The starting design is a 90-residue minibinder that lays one strand alongside a strand of its target and rests helices on the neighbouring surface. The target is the Bacteriophage T5 Orf172 DNA-binding domain-containing protein of Trichomonas vaginalis, possibly just one domain of it. All structures and binding effects here are computed, not measured.

Target sequence: MISVRFYGTTAYLIDKSLIPIVLLWLDPVVGYNFITYGSFDSERCSEGLLYIVQKPKDFNTKRYKIGRTYNITQRYDSTVNRVKVVFVNDMRAAETELLEKFEKMYGAPTKGKETFEVDEIDKAIKLFDEVAEKYM

Starting binder: GLRPTAEVLPGGRLRLTVSRSGDPSRRVVAEADAEDFFIRHIAYARYLLKRGDRERARRTLRVALFVVRNVERQSPRFSDMKREILSLLQ

Modelled complex:
Amino acid sequence: MISVRFYGTTAYLIDKSLIPIVLLWLDPVVGYNFITYGSFDSERCSEGLLYIVQKPKDFNTKRYKIGRTYNITQRYDSTVNRVKVVFVNDMRAAETELLEKFEKMYGAPTKGKETFEVDEIDKAIKLFDEVAEKYM
Amino acid sequence: GLRPTAEVLPGGRLRLTVSRSGDPSRRVVAEADAEDFFIRHIAYARYLLKRGDRERARRTLRVALFVVRNVERQSPRFSDMKREILSLLQ
């Protein structure tokens, strides 16, 4: 039995011919890339998730965290409010632009590079969506 | 043909087995976090719909629908995800 890992997903292989079907089911991004290119060796996938979240410690405050990930629950368990999660075709570029625009609108991040004081979350979601759409 | 099964393990992990009918020893078993699985499938399907790839979007959503029907009783959040999947399939 061989195991293969894709961004937090593990597959155990007894019949190699079934790999594309399982990949489409568990991780459609990897599955379609494998079908297109015939390889598990895509070292980097530019596609991924862009997010706004709020950790429990920040509930009822104006603090929100933005970022990118291949696996949202590996970074943020179910106690985290996942305000917005979208798929984009270039998550590094999308995150870079998102951080620049959030810093311009809300000022320097408060904890590390990714937490912002957001006055109105609905406006922040609109800005997030505008940036994400450029990478769809 | 192929025979898919889905089960939820303790801790909210999803186990998917795909085997050949008539020869269950020829199979693949995969595991993932169930919430991440649904969030990713829904987000990817919305992305595909935005790009006009309706065929891939529907395939992605049909897989998610099969799985959510097996796990929806574990959390009200999965029931909301089922409704979203069905809405996107319309």
């Amino acid at each position: 039995m061989i195991s293969v890992r894709f961004y937090g997903t593990t597959a155990y292989l007894i019949d190699k011919s079934l790999i594309p079907i399982v990949l489409l089911w568990l991780d459609p991004v990897v599955g379609y890339n494998f079908i297109t290119y015939g390889s598990f060796d895509s070292e980097r996938c530019s596609e991924g998730l862009l997010y706004i979240v709020q950790k429990p410690k920040d509930f009822n405050t104006k603090r929100y965290k933005i970022g990118r990930t291949y696996n949202i629950t590996q970074r943020y368990d179910s106690t985290v409010n996942r305000v917005k999660v979208v798929f984009v075709n270039d998550m590094r570029a999308a995150e870079t632009e998102l951080l620049e625009k959030f810093e311009k609108m809300y000022g320097a991040p408060t904890k590390g590079k990714e937490t912002f004081e957001v006055d109105e979350i609905d406006k922040a979601i609109k800005l997030f969506d505008e940036v994400a759409e450029k990478y769809m | 043909g192929l025979r898919p099964t889905a089960e939820v393990l303790p801790g909210g992990r999803l186990r998917l087995t795909v085997s050949r009918s008539g020869d269950p020893s020829r199979r693949v078993v995969a595991e993932a976090d169930a919430e991440d699985f649904f969030i990713r499938h829904i987000a990817y399907a919305r992305y595909l719909l935005k790009r006009g790839d309706r065929e891939r979007a529907r395939r992605t959503l049909r897989v998610a629908l099969f799985v959510v029907r097996n796990v929806e009783r574990q959390s009200p959040r999965f029931s909301d995800m089922k409704r979203e999947i069905l809405s996107l399939l319309q």

The binder's third strand pairs with the target's backbone between Thr10 and Asp15. Several hydrophobic side chains surround target Trp25 and Leu26, while the binder's first helix runs from target Thr73 past Phe87 to Met136. Each new design edits the best binder so far, called the parent sequence.

Ser25Asn/Glu35Tyr would impair recognition of the target. True?

Result: True, predicted binding weakens, and no reliable pose emerges. Binder Ser25, in a loop, only grazes target Ile14, but Glu35 forms a salt bridge with target Arg82 that neutral tyrosine cannot reproduce.

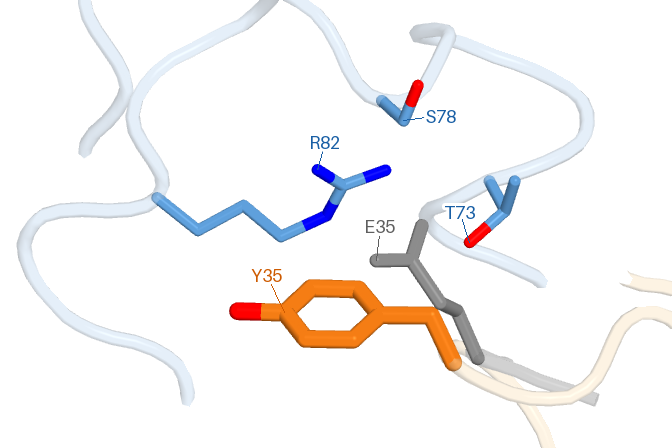
Glu35Tyr near target Thr73, Ser78 and Arg82, with the old side chain gray, the new one orange and target residues blue. Throughout, dashed lines are the polar contacts of just the one model drawn; the description keeps to bonds found in a majority of the models.

Does His41Val/Phe66Ile retain, exceed or fall short of the parent sequence's binding?

Result: It is predicted to fall far short, with no dependable placement. Binder His41 hydrogen-bonds to the backbone of target Trp25, and Phe66 leans on that same residue. Smaller aliphatic replacements may leave this patch poorly covered.

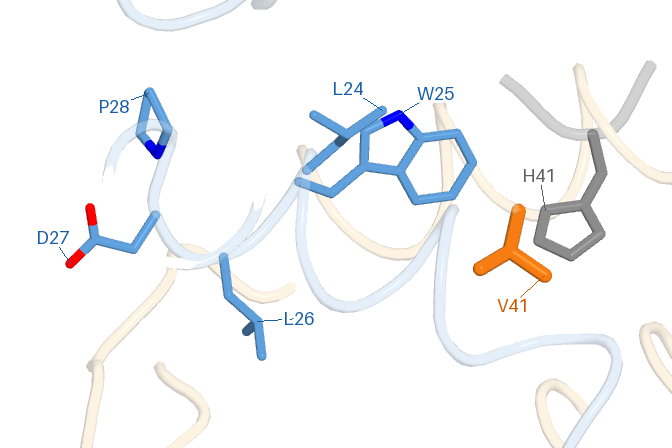
His41Val near target Trp25, Leu26 and Pro28.

Does Val28Ile/Arg56Ile bind less well than the parent sequence?

Result: Yes, modelled binding drops and the pose becomes uncertain. Binder Val28 nestles among target Leu13, Leu18 and Val22, where extra bulk may fit badly. Shortening Arg56 could also cost its contact with target Tyr32.

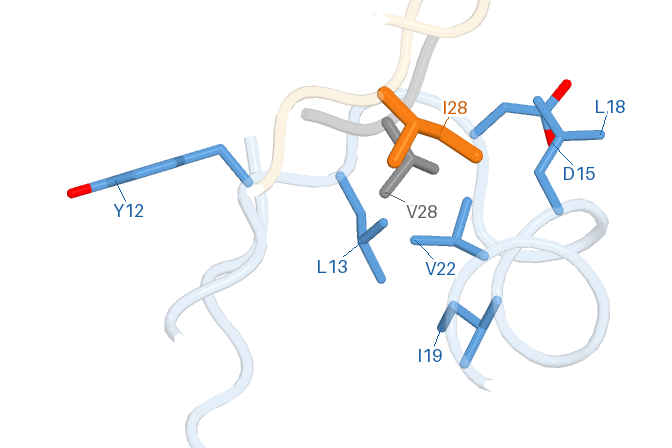
Val28Ile near target Leu13, Leu18 and Val22.

Should I prioritize Ala30Ser/Glu31Asp when choosing binders to make?

Result: No, expected binding falls sharply, leaving no trustworthy pose. Binder Ala30 touches target Ala11 and Leu26, a greasy setting for a hydroxyl. Glu31 pairs backbones with target Thr10, and aspartate, a poor strand former, may unsettle that pairing.

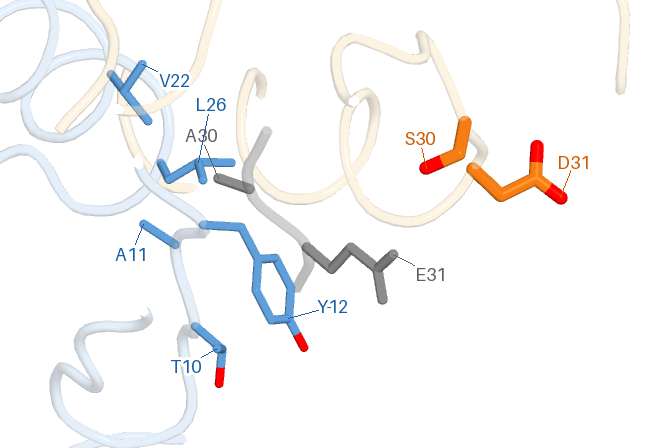
Ala30Ser/Glu31Asp overlaid on the parent's pose, near target Thr10, Ala11 and Leu26.

Arg26Ser/Arg56Glu would impair recognition. True?

Result: Not true; predicted recognition stays about level, and the parent sequence is kept. Binder Ser26 replaces a salt bridge to target Asp15 with a hydrogen bond, perhaps compensating, while Glu56 only brushes target Tyr32.

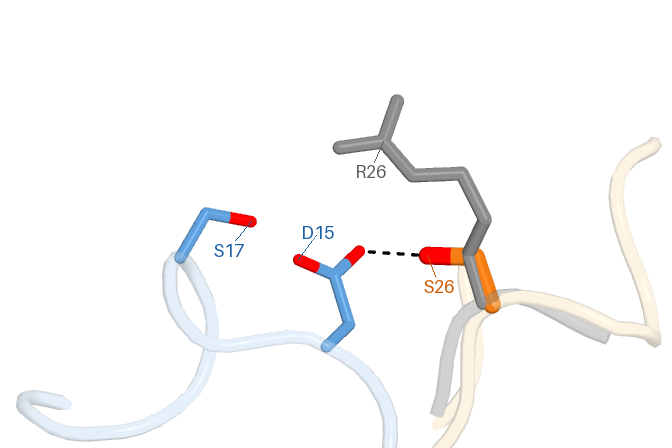
Arg26Ser near target Asp15 and Ser17.

Does Asp36Leu/Tyr44Arg match, beat or trail the parent sequence?

Result: It trails badly in computed binding and cannot be placed reliably. Leucine lacks the polar group with which Asp36 can bond to the backbone of target Ile72. Arginine brings charge where Tyr44 lies against target Pro28, Val29, Tyr32 and Phe87. Either could hurt.

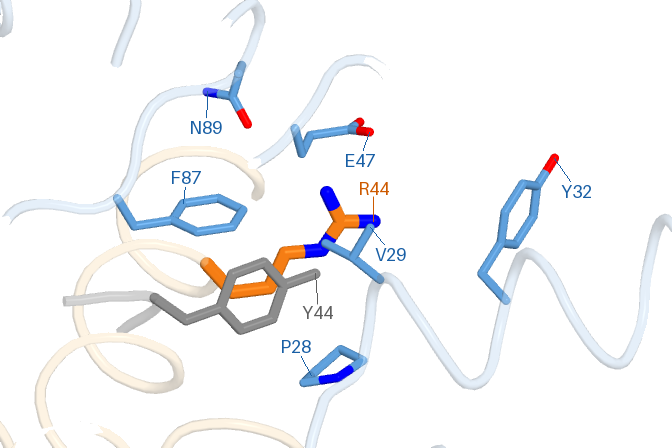
Tyr44Arg near target Pro28, Val29, Tyr32 and Phe87.

Does Phe37Tyr/Arg59Glu bind less well than the parent sequence?

Result: No, it is predicted to bind better, and both edits carry forward. Where binder Phe37 touched target Leu26, Tyr37 hydrogen-bonds to the backbone of target Trp25, although binder His41 loses its own bond there. Position 59 skims target Tyr32 before and after, so the new hydroxyl is a plausible but unproven contributor.

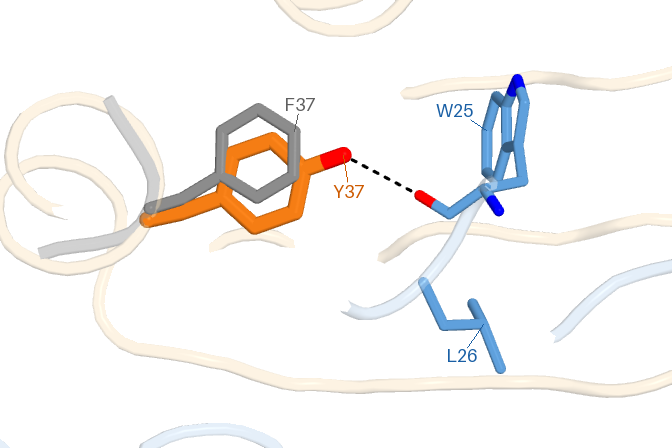
Phe37Tyr near target Trp25 and Leu26.

Should I prioritize Val29Thr/Asp36Asn?

Result: Yes, expected binding rises, and this becomes the parent sequence. Binder Thr29 pairs backbones with target Tyr12, a contact that had faded for valine. Asn36 keeps the bond to target Ile72 and adds bonds to target Asn71 and the Tyr7 backbone, probably because an amide donates as well as accepts.

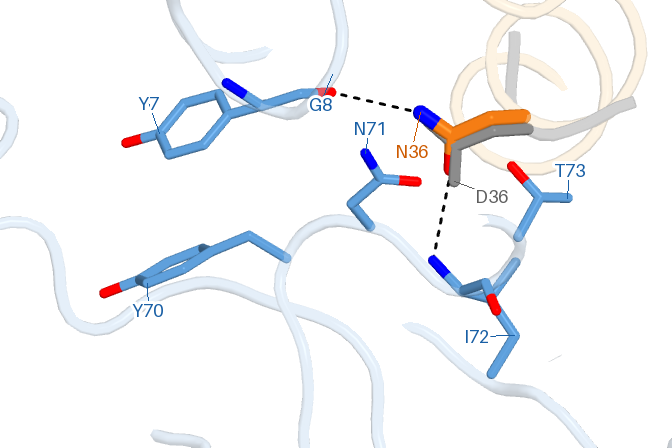
Asp36Asn near target Tyr7, Asn71, Ile72 and Thr73.

Val18Leu/Ala32Ser would impair recognition. True?

Result: Not true; modelled recognition improves, and both edits stay. Binder position 18 still touches target Val22 and Trp25, and position 32 still touches target Thr9. Binder Tyr37 gains contact with target Leu26 while Arg27 loosens from target Ile14, so the contacts offer no clear explanation.

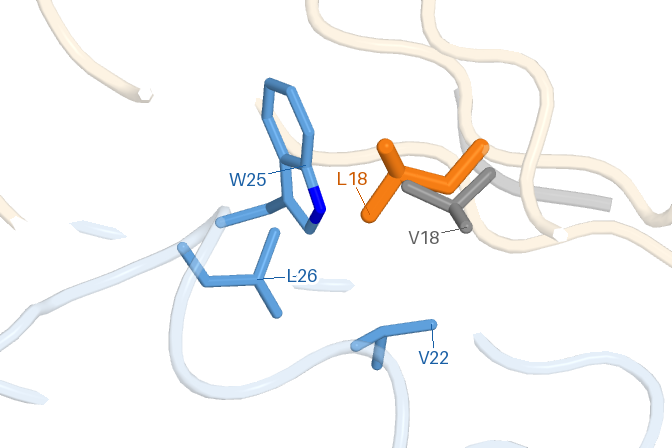
Val18Leu near target Val22, Trp25 and Leu26.

Does Arg27Gln/Arg56Tyr retain, exceed or fall short of the parent sequence's binding?

Result: Its predicted binding falls short. Binder Gln27 restores backbone pairing with target Ile14, and Tyr56 spreads over target Leu24, Gly31, Tyr32 and Ile35. Lost hydrogen bonds may outweigh this: binder Arg56 had reached target Thr36, and binder Glu59 target Tyr32.

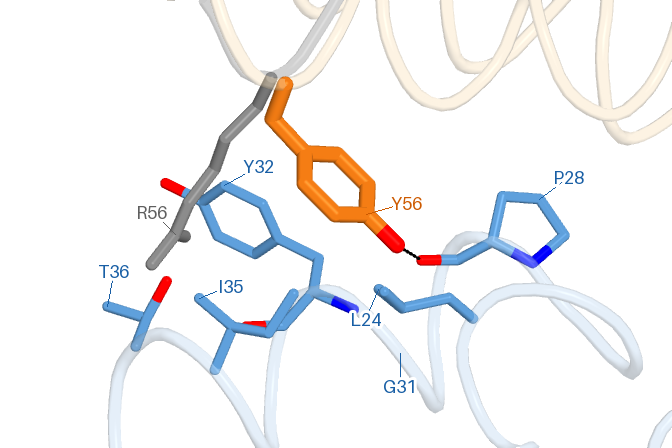
Arg56Tyr near target Leu24, Tyr32, Ile35 and Thr36.

Does Leu16Tyr/Glu35Gln bind less well than the parent sequence?

Result: Yes, far less well by prediction. Binder position 16 shifts from target Trp25 to Leu26, and Gln35 reduces the salt bridge with target Arg82 to a hydrogen bond. Both lost interactions may matter.

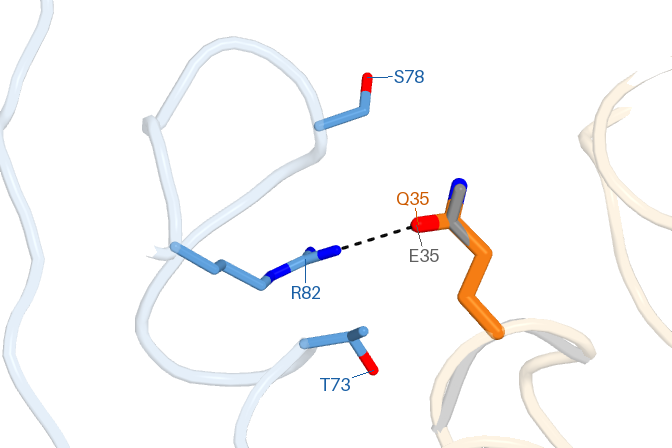
Glu35Gln near target Thr73, Ser78 and Arg82.

Should I put Asn36Asp/Tyr44Phe high on the list to make?

Result: No, computed binding drops steeply. Binder Phe44 keeps tyrosine's packing partners. Asp36 gains bonds to target Thr73 and Gln74 but loses the one to the target's Tyr7 backbone, suggesting that which bonds form matters more than how many.

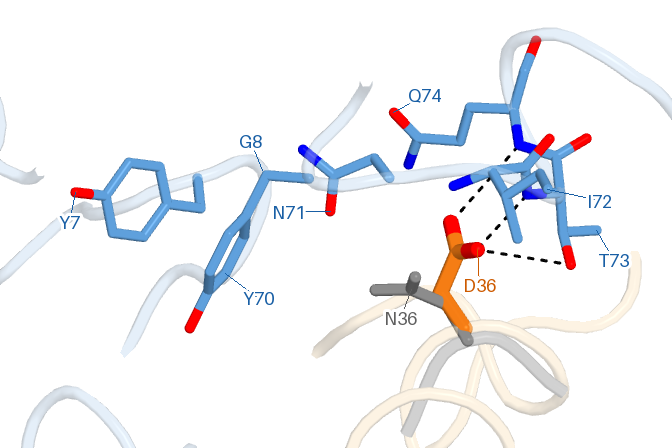
Asn36Asp near target Tyr7, Ile72, Thr73 and Gln74.

Pro4Met/Tyr37Ile would impair recognition. True?

Result: True, and the predicted loss is large. Binder Met4 still meets target Trp25, and Ile37 still meets target Leu26, but tyrosine's bond to the Trp25 backbone disappears. That may contribute, as may losing proline's rigidity.

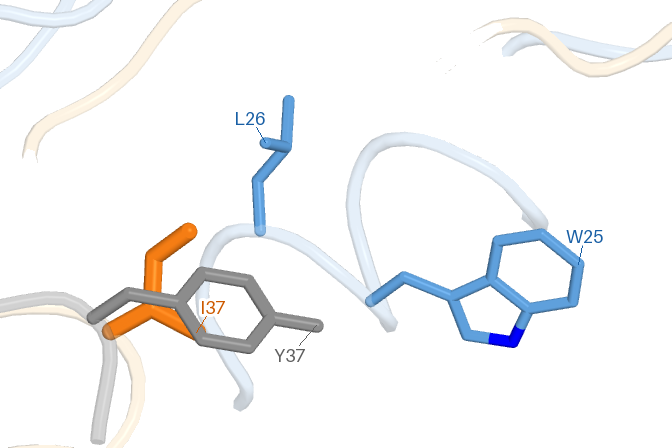
Tyr37Ile near target Trp25 and Leu26.

Does Arg27Pro/Tyr44Phe match, beat or trail the parent sequence?

Result: Its modelled binding trails far behind. Binder position 27 loses its faint contact with target Tyr12 and Ile14, and proline may distort the pairing strand. Phe44 again keeps its neighbours, though the missing hydroxyl could still matter.

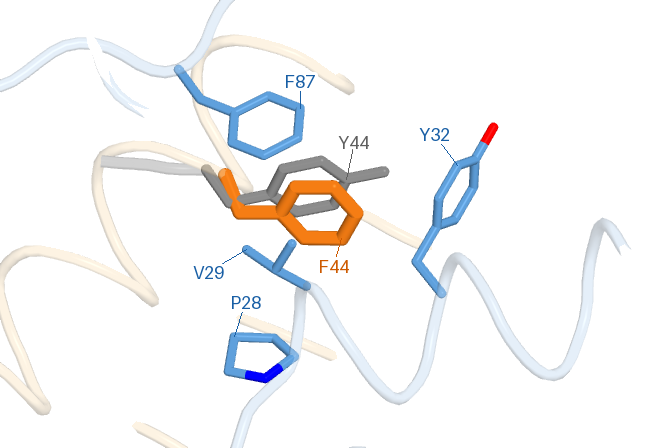
Tyr44Phe near target Pro28, Val29, Tyr32 and Phe87.

Does Ala43Val/Arg51Ile bind less well than the parent sequence?

Result: Yes, expected binding is much weaker. Binder Ile51 still touches target Met136, and Val43 presses on target Leu49, Val85, Val86 and Phe87, where alanine made little contact. The bulk may nudge the helix, since binder Asn36 loses its bond to target Ile72.

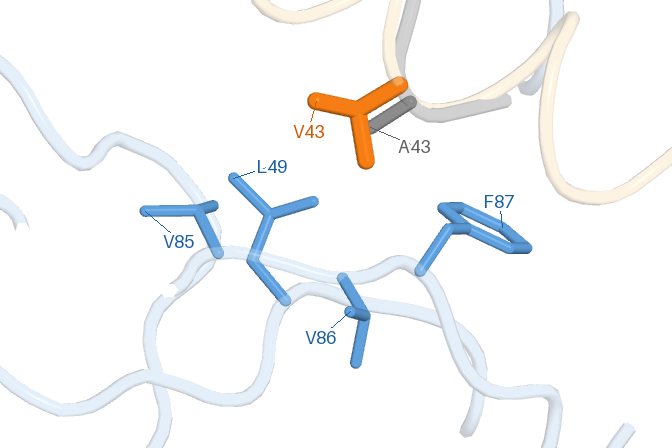
Ala43Val near target Leu49, Val85, Val86 and Phe87.

Should I prioritize Ser32Ala/Asn36Asp?

Result: No, these reversions greatly reduce predicted binding. Binder Ala32 slips away from target Thr9, and Asp36 again misses the target's Tyr7 backbone, consistent with a need for a hydrogen-bond donor there.

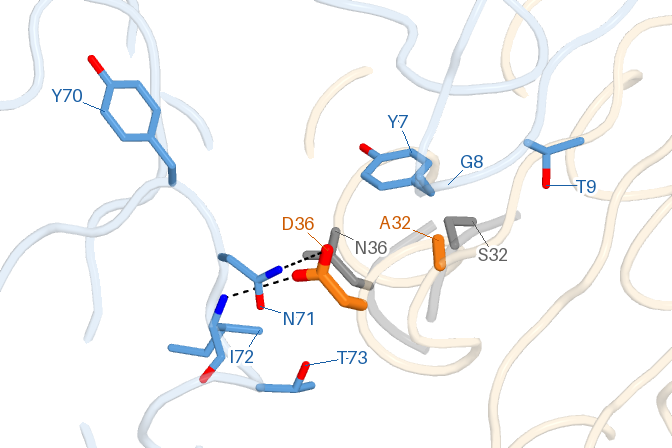
Ser32Ala/Asn36Asp near target Tyr7, Thr9, Asn71 and Ile72.

Leu16Asp/Glu35Gln would impair recognition. True?

Result: True, computed recognition suffers severely, with no convincing pose. Aspartate puts charge where leucine rested on target Trp25, probably a poor match, and glutamine again removes the charge that pairs with target Arg82.

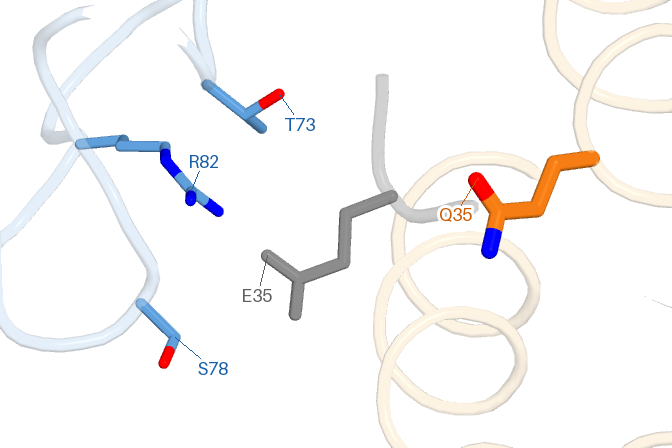
Glu35Gln overlaid on the parent's pose, near target Thr73, Ser78 and Arg82.

Does Tyr47Lys/Arg56Phe retain, exceed or fall short of the parent sequence's binding?

Result: It is predicted to fall far short. Binder Lys47 gains a salt bridge with target Glu47 but offers no ring to target Phe87 and Met136. Phe56 touches target Tyr32 and Ile35 while forfeiting arginine's hydrogen bonds. The new charge pair apparently cannot compensate.

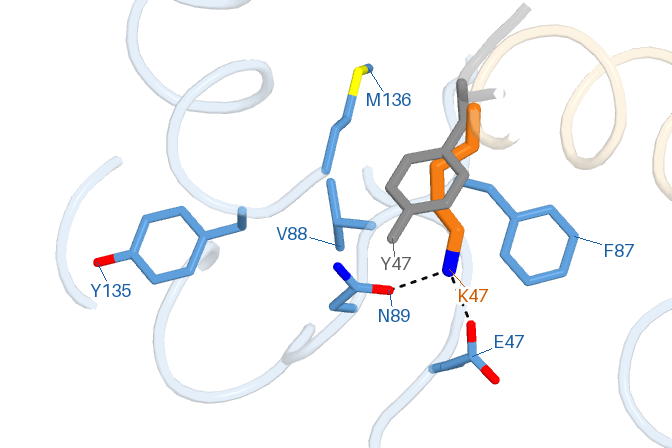
Tyr47Lys near target Glu47, Phe87, Asn89 and Met136.

Does Ser32Ala/Arg40Tyr bind less well than the parent sequence?

Result: Yes, modelled binding is far weaker. Binder Ala32 keeps contact with target Thr9 this time. Arg40 had touched target Tyr7, paired with target Asp27 and bonded to the target's Tyr70 backbone. Tyr40 instead lies against target Val29, Leu49 and Phe87, probably a poor trade for that polar network.

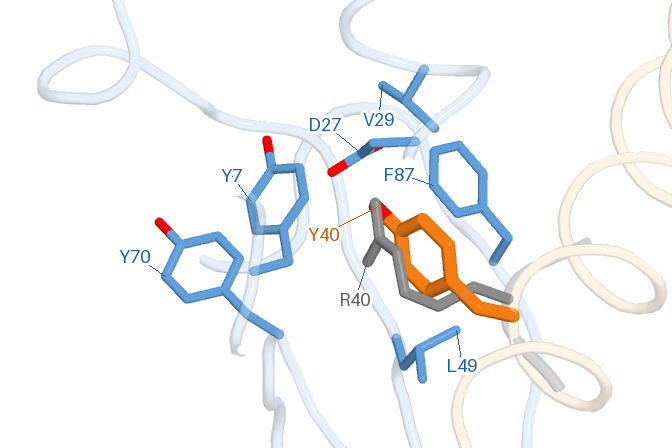
Arg40Tyr near target Tyr7, Asp27, Tyr70 and Phe87.

The best design overall carries Val18Leu/Val29Thr/Ala32Ser/Asp36Asn/Phe37Tyr/Arg59Glu. It is predicted to bind far better than the start, with a confidently modelled interface.

Final binder: GLRPTAEVLPGGRLRLTLSRSGDPSRRVTAESDAENYFIRHIAYARYLLKRGDRERARETLRVALFVVRNVERQSPRFSDMKREILSLLQ

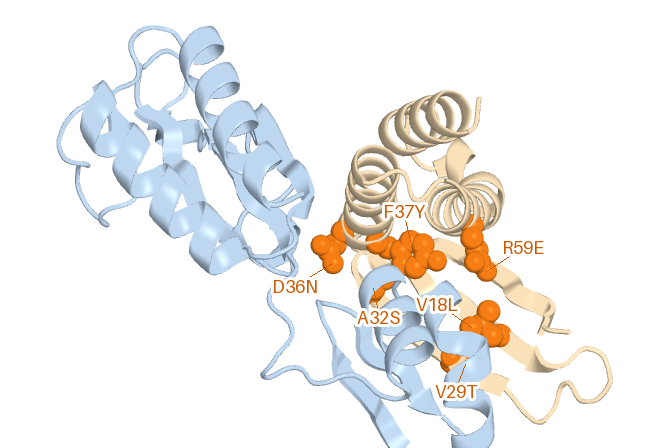
The final complex, with the target pale blue, the binder pale orange and side chains that differ from the start as orange spheres.

What does this target want? Because the edits come in pairs, each position's role remains an inference. The predictions favor a binder strand that pairs with target Thr10 and Tyr12, carrying threonine at 29, alanine at 30 and serine at 32. They also favor hydrophobic cover for target Trp25, from binder Pro4, Leu16, Leu18 and Phe66, and tyrosines at binder positions 44 and 47 against target Phe87.

Among polar contacts, they favor an amide at binder position 36 linking the backbones of target Tyr7 and Ile72, and a tyrosine at 37 reaching the target's Trp25 backbone. Charges fare best matched, with binder Glu35 facing target Arg82 and binder Arg40 facing target Asp27. In the final design, binder Arg56 and Glu59 add hydrogen bonds around target Tyr32.

The predictions discourage charge at binder positions 16, 44 and 47, extra bulk at 28 and 43, proline in the pairing strand, and aromatic rings in place of the arginines at 40 and 56. Several designs gain contacts yet lose predicted binding, so more contact alone is a poor guide here.